Antibody substitutions against a WY-domain protein

The target is an RXLR phytopathogen effector protein WY-domain domain-containing protein from Alphaproteobacteria.

Target sequence: MSRARLLTLAARYVWWNPPEKVLSDQLDKLTVNVMEMGTWEDAGALLAEIGRDRFLAVLKAPPAGAISSKSLAFWHYRLGLPGDPPKASKRVFQ

Starting antibody Fv, numbered sequentially along each chain: VH: EVQLVESGGGLVKPGGSLKLSCAASGFTFSSYTMSWVRQSPEKRLEWVATILQDGNLKYYPDSVKGRFTISRDNAKNTLYLQMSSLRSDDTAIYYCTRGILGYSPLAYWGQGTILTVSS VL: DIVVTQSPKFMSTSAGDRVSITCKARQDIDDGLNWYQQKPGQSPKLLIYRASNRHTGVPDRFTGSGSGTDFTLTISSVQSEDVADYFCQQSNELPLTFGAGTKLELK

The predicted pose of the binder on its target:
């Protein structure tokens, strides 16, 4: 079932928190980690289960330190967006 | 029944290398995330590495990133920590740990093995 | 990194007393706080996970409470075997970070 699949992804990519909490409160963190580190199969599964809106939100406002420019470019083109892909955010001090 | 037994600690000069091992028993090793945590002579605890079940994802803090490599051999029920470019502040007891699936990342701890980095 | 700060650093008490150890996180970590006990000469043992859940085999005199930034470990009636160092540890984000510890002694 789709929830069991999402719980498996949560346990894998946000392993330091309970998977149920990840799905309820940290789905954005799950999404960005899958975009950066996920296998082709895991990323496809997440996209199929939750739709593209959260992936697009990452591209629009990349969390600092969480995702590389290479991954942002990959997902920009994978989702069919025009123009230049976004670049990774640097950590902001102060 | 969970047993974690670390080995391979010793005395190493700064800049040296050492590989730690952790033999696991009493559970299905390949089903669990495994970690290393160290404790300094001042008793400060520091997480140093985590490896996911199939060995494909590995995580490190900045203090050891690039110098330490965690690995596992699921056929041998063994966790490893390869350490290089060792510094005096790497001196610690190194513990092998196993999580509780998705709820606590550092639930079961071994007895530890001692690394001393000294001139 | 999320800093967690324990107090007190040292505690001397009598058997049967109720004691409390606090852990403060610099930012909201929801319930992502664990407690460990380390008896002399031993490795750490998990006591409490996710703020308030006792790990298997932990006596019910150990209680965890709190959420957000302020967390407490309470021992309702201290026993002689509770002489140990106690550590809190946050797991809301990486890197996982520990408090500096609290040493509990009996008078």
């Amino acid at each position: 079932m789709s929830r069991a699949r999402l719980l498996t992804l949560a346990a894998r990519y946000v392993w330091w928190n309970p998977p149920e909490k990840v799905l309820s409160d940290q789905l954005d963190k799950l999404t960005v980690n899958v975009m950066e580190m996920g296998t082709w199969e895991d990323a496809g599964a997440l996209l199929a289960e939750i739709g593209r809106d959260r992936f697009l939100a990452v591209l629009k406002a990349p969390p600092a330190g969480a995702i590389s420019s290479k991954s942002l470019a990959f997902w920009h083109y994978r989702l069919g967006l025009p123009g230049d892909p976004p670049k990774a955010s640097k950590r902001v001090f102060q | 029944e969970v047993q974690l037994v670390e080995s391979g600690g010793g005395l190493v000069k700064p800049g040296g290398s050492l590989k730690l091992s952790c033999a696991a028993s009493g559970f299905t090793f390949s089903s669990y995330t495994m970690s290393w945590v160290r404790q300094s002579p001042e008793k400060r605890l520091e997480w140093v590495a985590t490896i996911l079940q199939d060995g494909n994802l590995k995580y490190y803090p900045d203090s050891v990133k690039g110098r330490f490599t965690i690995s596992r051999d699921n056929a041998k029920n063994t966790l490893y920590l390869q350490m290089s470019s060792l510094r005096s502040d790497d001196t610690a007891i190194y513990y092998c740990t196993r999580g509780i699936l998705g709820y606590s990342p550092l639930a079961y701890w071994g007895q530890g093995t001692i690394l001393t980095v000294s001139s | 990194d999320i800093v967690v700060t324990q107090s007190p650093k040292f505690m001397s008490t009598s058997a049967g007393d109720r004691v409390s150890i606090t852990c403060k996180a610099r930012q909201d970590i929801d319930d992502g706080l664990n407690w460990y006990q380390q008896k002399p000469g031993q490795s750490p043992k998990l006591l409490i996970y996710r703020a308030s859940n006792r790990h298997t085999g932990v006596p019910d005199r150990f209680t965890g409470s709190g959420s957000g930034t302020d967390f407490t470990l309470t021992i309702s009636s201290v026993q002689s075997e509770d002489v140990a160092d106690y550590f809190c540890q946050q797991s809301n984000e990486l890197p996982l970070t520990f408090g500096a510890g609290t040493k509990l002694e009996l008078k």

All structures and binding outcomes here are computed predictions, and none has been measured.

1. Problem: Are light R50Y and light L96A together likely to hurt the interaction with the target? Solution: Yes, predicted binding is far weaker than for the starting design, which remains the reference. There, light R50 in CDR-L2 rests against target P18, and light L96 in CDR-L3 against target W15. The variant has no reliable placement on the target. Alanine may leave a gap beside W15, but either substitution could be responsible.

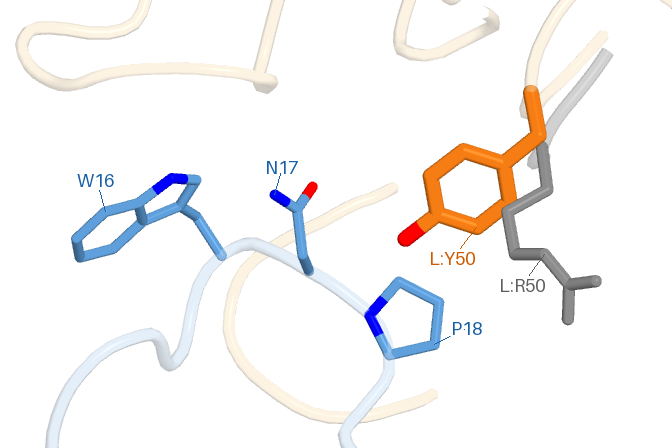
Light R50Y near target W16, N17 and P18, with the old side chain gray, the new one orange and target residues blue. Throughout, dashed lines are the polar contacts of just the one model drawn; some don't hold up in repeat predictions, and the text doesn't count them.

2. Problem: What happens to predicted affinity when light N92D and light L94F are introduced into CDR-L3? Solution: It falls, and the reference stays. Light N92 makes backbone hydrogen bonds with target W16 and N17, while light L94 lies against target W15 and W16. The variant adds charge and bulk beside this loop, but its position is too uncertain to show which matters.

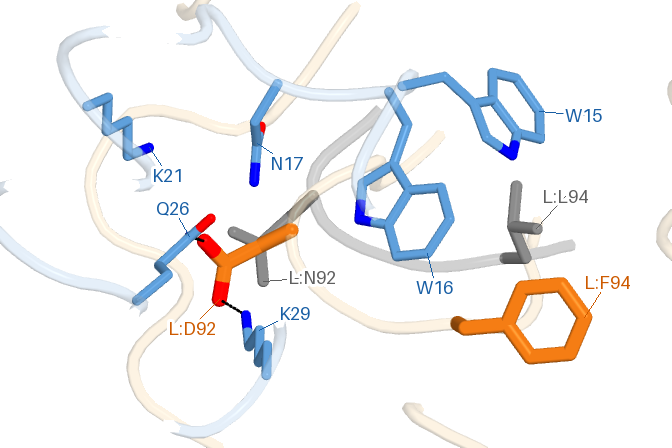
Light N92D and L94F with target W15, W16, N17, K21, Q26 and K29.

3. Problem: Are heavy D54S and light D30S together predicted to be deleterious to binding? Solution: Yes, and both are discarded. Heavy D54 in CDR-H2 forms a salt bridge with target R12. Light D30 in CDR-L1 forms one with target K21, although it also sits near the like-charged target D25. No dependable complex emerges for the variant. Neutral serine cannot form salt bridges, and their loss probably outweighs any relief from repulsion.

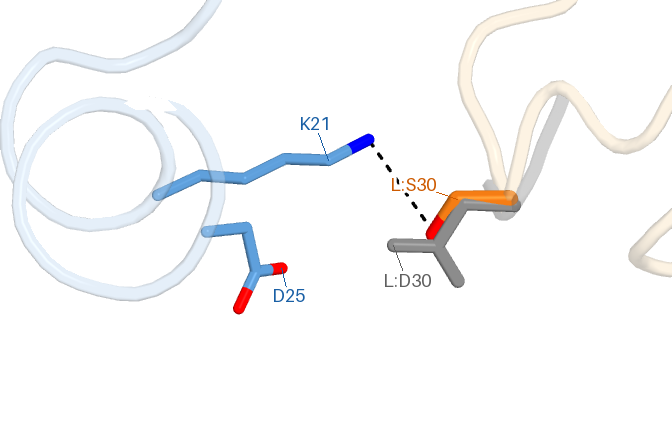
Light D30S with target K21 and D25.

4. Problem: True or false: heavy Y59W strengthens predicted binding. Solution: True, and this variant becomes the reference. Both the old tyrosine and the new tryptophan in CDR-H2 press against target W15 and M37. Since the partners are unchanged, the likely explanation is that the larger ring system covers these nonpolar side chains more fully.

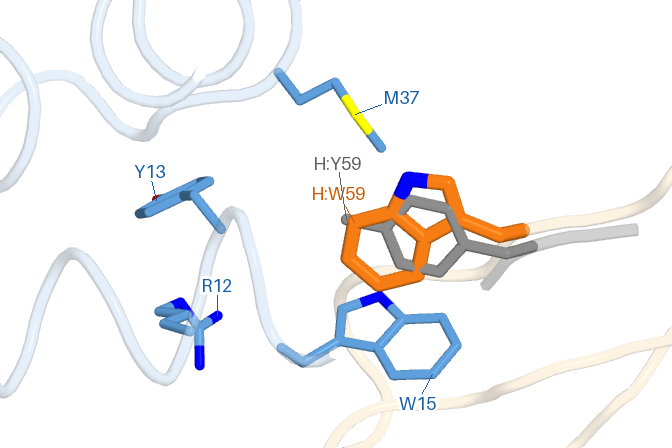
Heavy Y59W with target R12, Y13, W15 and M37.

5. Problem: Is heavy L57M likely to hurt the interaction? Solution: Yes, modelled binding weakens, so leucine stays. In the reference, this CDR-H2 leucine touches target R12, Y13 and M37. Methionine keeps Y13 and M37 but loses R12, and the salt bridge from heavy D54 to R12 also disappears. The branched leucine may help hold the arginine where the aspartate can reach it.

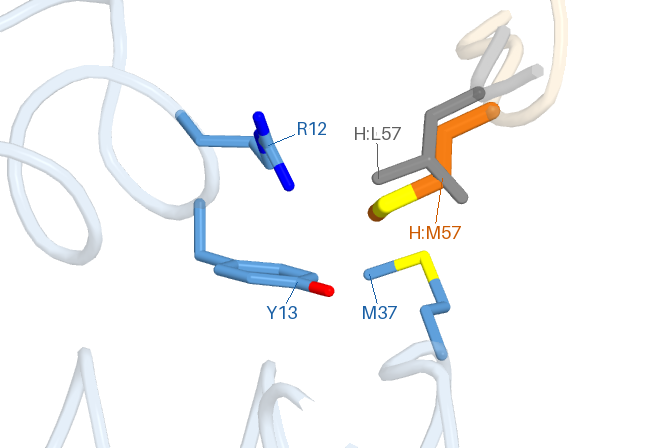
Heavy L57M with target R12, Y13 and M37.

6. Problem: What happens to predicted affinity with heavy T50V? Solution: It falls sharply, and the reference is unchanged. Heavy T50 in CDR-H2 sits against target W15, whereas the valine variant cannot be placed with confidence. Valine is nearly the same shape as threonine, with a methyl in place of the hydroxyl. That suggests the hydroxyl matters, although the contacts do not show why.

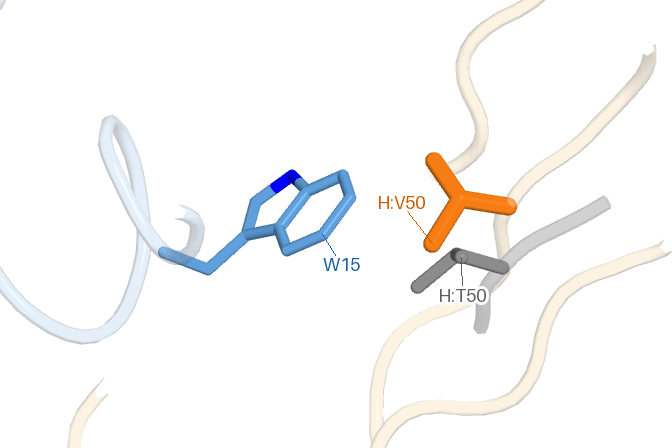
Heavy T50V with target W15.

7. Problem: Is heavy L57E expected to be deleterious to binding? Solution: Yes, severely, and it is dropped. The leucine's contacts with target R12, Y13 and M37 give way to an unresolved binding position. Glutamate might seem a good partner for R12, but this spot probably needs a nonpolar surface, and burying a charge against tyrosine and methionine is costly.

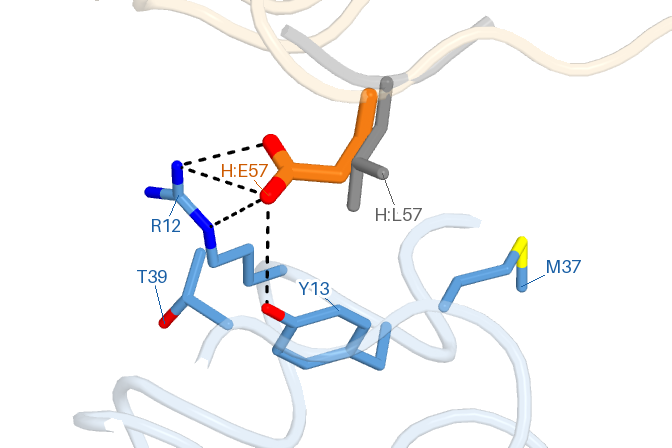
Heavy L57E with target R12, Y13, M37 and T39.

8. Problem: True or false: heavy Y103E with light E93D strengthens predicted binding. Solution: True, and both enter the reference. Heavy 103 in CDR-H3 has no consistent target contact just before or after the change. In CDR-L3, light E93 only grazes target W16, while the shorter D93 forms a salt bridge with target K29. Heavy L101 also comes to rest on target A11 and P19. These gains plausibly explain the improvement, but neither substitution can be credited alone.

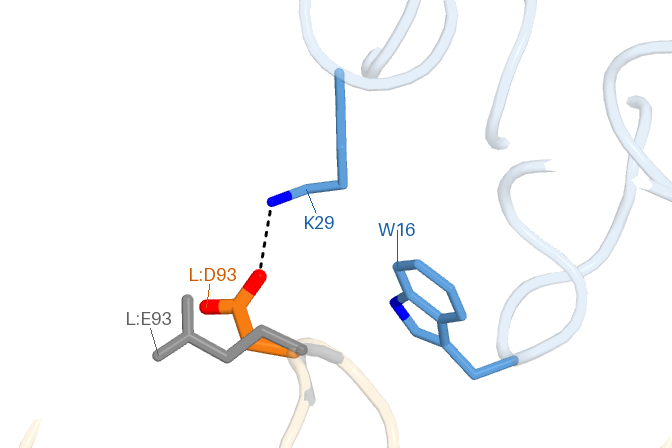
Light E93D with target W16 and K29.

9. Problem: Is heavy P105L likely to hurt the interaction? Solution: Yes, predicted binding is much weaker, so proline stays. This CDR-H3 proline nestles against target W15 and W16, but leucine makes no lasting contact. Heavy L101 loses target A11 and P19, and light L96 loses W15. New contacts, from heavy W59 to target N33 and light R26 to target Q94, suggest a shifted binder. Proline's rigid ring probably sets the loop's shape.

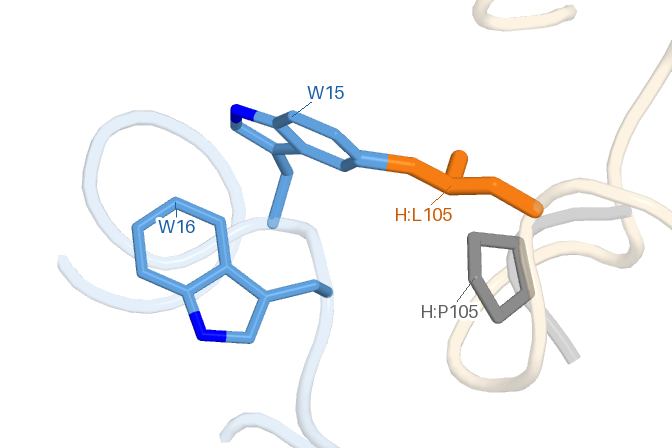
Heavy P105L with target W15 and W16.

10. Problem: What happens to predicted affinity with light L96F? Solution: It holds about steady, and the reference keeps leucine. Leucine touches target W15, and phenylalanine reaches both W15 and W16. Meanwhile, heavy W47 in the framework loses its contact with W15. The larger ring seems to fit, with the gain and loss perhaps cancelling.

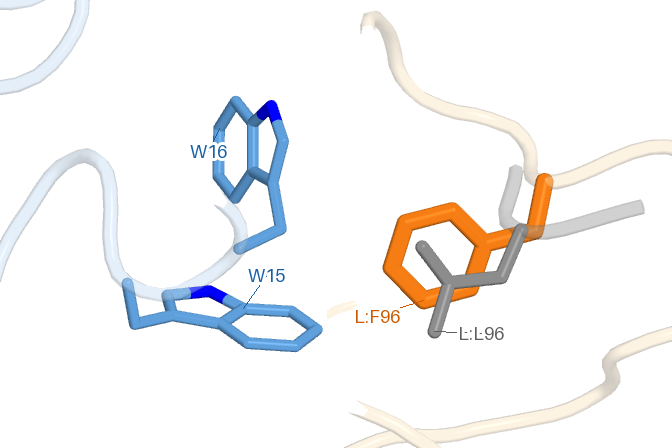
Light L96F with target W15 and W16.

11. Problem: Are heavy T50I and light L96I together predicted to be deleterious? Solution: Yes, strongly, and neither is kept. Both original residues border target W15, and the variant finds no convincing way to sit on the target. Like valine in variant 6, isoleucine removes the hydroxyl at heavy 50. That may be enough, though the altered branching at light 96 could contribute.

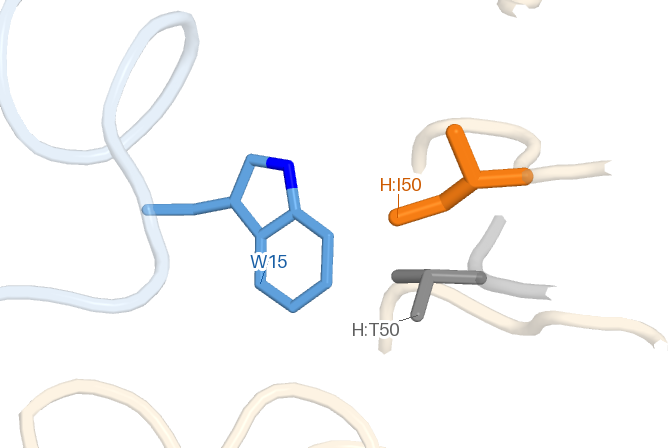
Heavy T50I with target W15.

12. Problem: True or false: light L94F alone strengthens predicted binding. Solution: False; it weakens, and the reference stands. Phenylalanine touches target W15 and W16 just as leucine does, but its neighbours rearrange. Light N92 gains hydrogen bonds to target K21 and Q26 while losing its backbone bond to W16. Light D93 loses its salt bridge to target K29, and heavy L57 loses target R12. The extra bulk probably nudges the interface out of alignment.

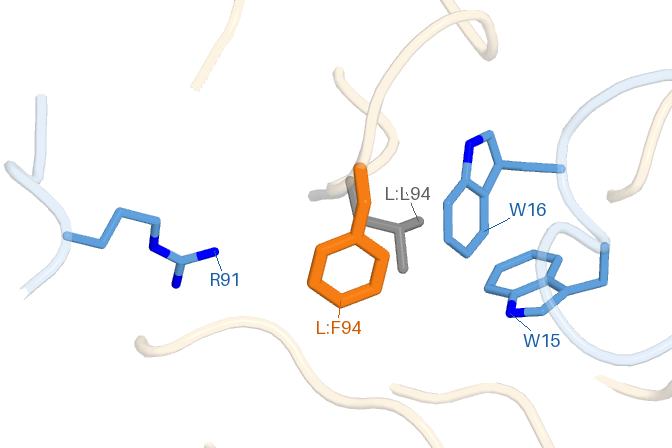
Light L94F with target W15, W16 and R91.

13. Problem: Are heavy L52W and heavy P105W together likely to hurt the interaction? Solution: Yes, modelled binding drops steeply, and both are set aside. At heavy 52 in CDR-H2, tryptophan keeps target R12 but trades W15 for A11. At heavy 105, it keeps target W15 but loses W16. Heavy D54 loses its salt bridge to R12, and heavy L101 leaves target P19. Crowding or the loss of proline's rigidity could each be the cause.

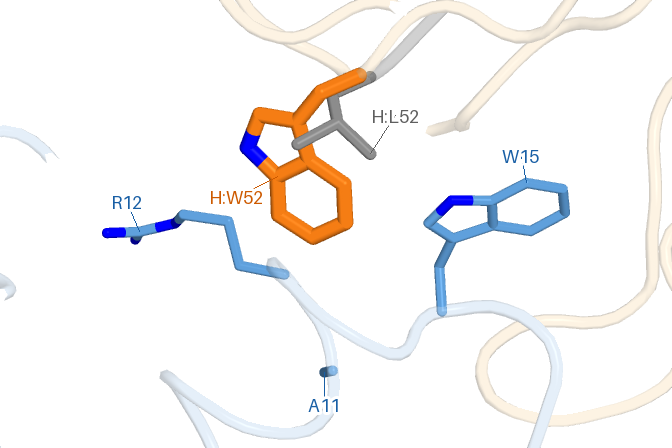
Heavy L52W with target A11, R12 and W15.

14. Problem: What happens to predicted affinity with heavy W59I? Solution: It falls a long way, so tryptophan stays. Tryptophan spans target W15 and M37, whereas isoleucine reaches only W15. Taken with variant 4, this suggests that being nonpolar is not enough here, and that a broad aromatic face is needed to cover both.

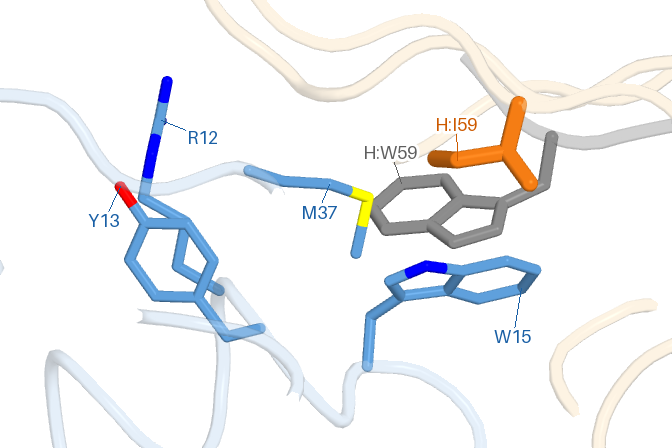
Heavy W59I with target R12, Y13, W15 and M37.

15. Problem: Is heavy L52Q expected to be deleterious to binding? Solution: No, it is roughly neutral, and the reference is retained. Leucine lies against target R12 and W15, while glutamine keeps only R12. The W15 contact from this position therefore appears dispensable, and a polar side chain of similar size seems acceptable beside the arginine.

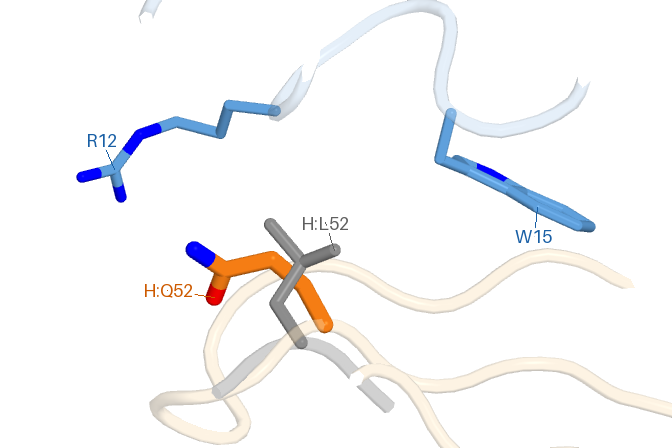
Heavy L52Q with target R12 and W15.

16. Problem: True or false: heavy N56L with heavy G99M strengthens predicted binding. Solution: True, and the pair joins the reference. Heavy 56 in CDR-H2 only brushes target R12, whether asparagine or leucine. In CDR-H3, heavy G99 has no regular target contact, but methionine settles against target W15. It may fill space that glycine leaves empty, although no variant separates the two substitutions.

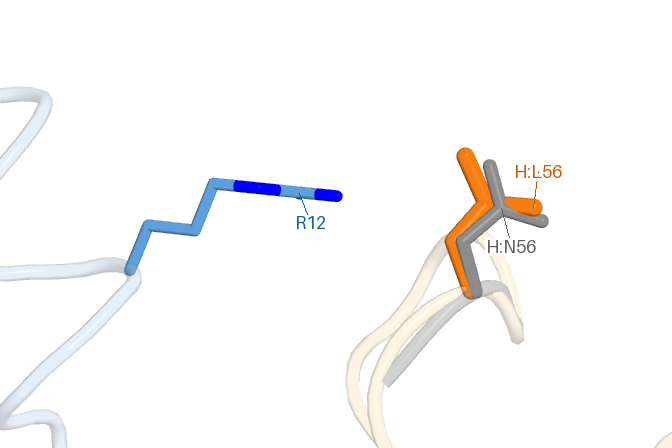
Heavy N56L with target R12.

Variant 16 is the best design overall, carrying heavy N56L, Y59W, G99M and Y103E and light E93D. It is predicted to bind far better than the start, with moderate confidence in the modelled interface.

Final sequence: VH: EVQLVESGGGLVKPGGSLKLSCAASGFTFSSYTMSWVRQSPEKRLEWVATILQDGLLKWYPDSVKGRFTISRDNAKNTLYLQMSSLRSDDTAIYYCTRMILGESPLAYWGQGTILTVSS VL: DIVVTQSPKFMSTSAGDRVSITCKARQDIDDGLNWYQQKPGQSPKLLIYRASNRHTGVPDRFTGSGSGTDFTLTISSVQSEDVADYFCQQSNDLPLTFGAGTKLELK

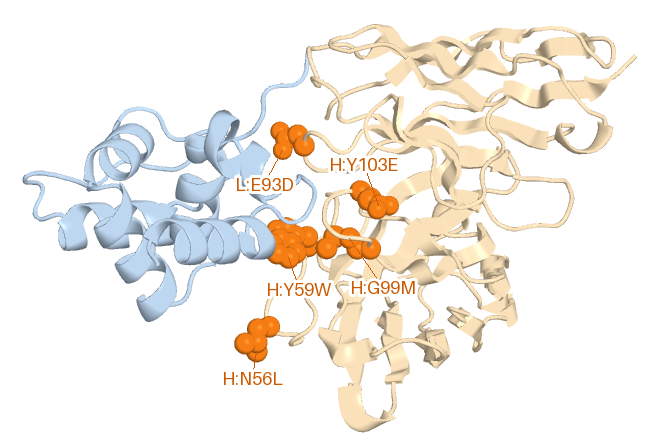
The whole final complex, with the target pale blue, the binder pale orange and side chains that differ from the start as orange spheres.

The predictions favor a binder that closely surrounds target W15, here with heavy T50, L52, W59, M99 and P105 and light L94 and L96. They prefer a large aromatic at heavy 59 to reach target M37, leucine at heavy 57 against target R12, Y13 and M37, threonine at heavy 50 and proline at heavy 105. Heavy 52 tolerates glutamine, and light 96 tolerates phenylalanine. Nearby, heavy L101 covers target A11 and P19, and light N92 hydrogen-bonds with target W16, N17 and Q26.

Around this core, the favored design meets the target's positive charges with aspartates: heavy D54 with R12, heavy D62 with R91, light D30 and D31 with K21, and light D93 with K29. The predictions argue against removing the charges at heavy 54 and light 30 together, placing glutamate or methionine at heavy 57, swapping heavy T50 or P105 for a larger or more hydrophobic residue, shrinking heavy 59 to isoleucine, or enlarging light 94 to phenylalanine.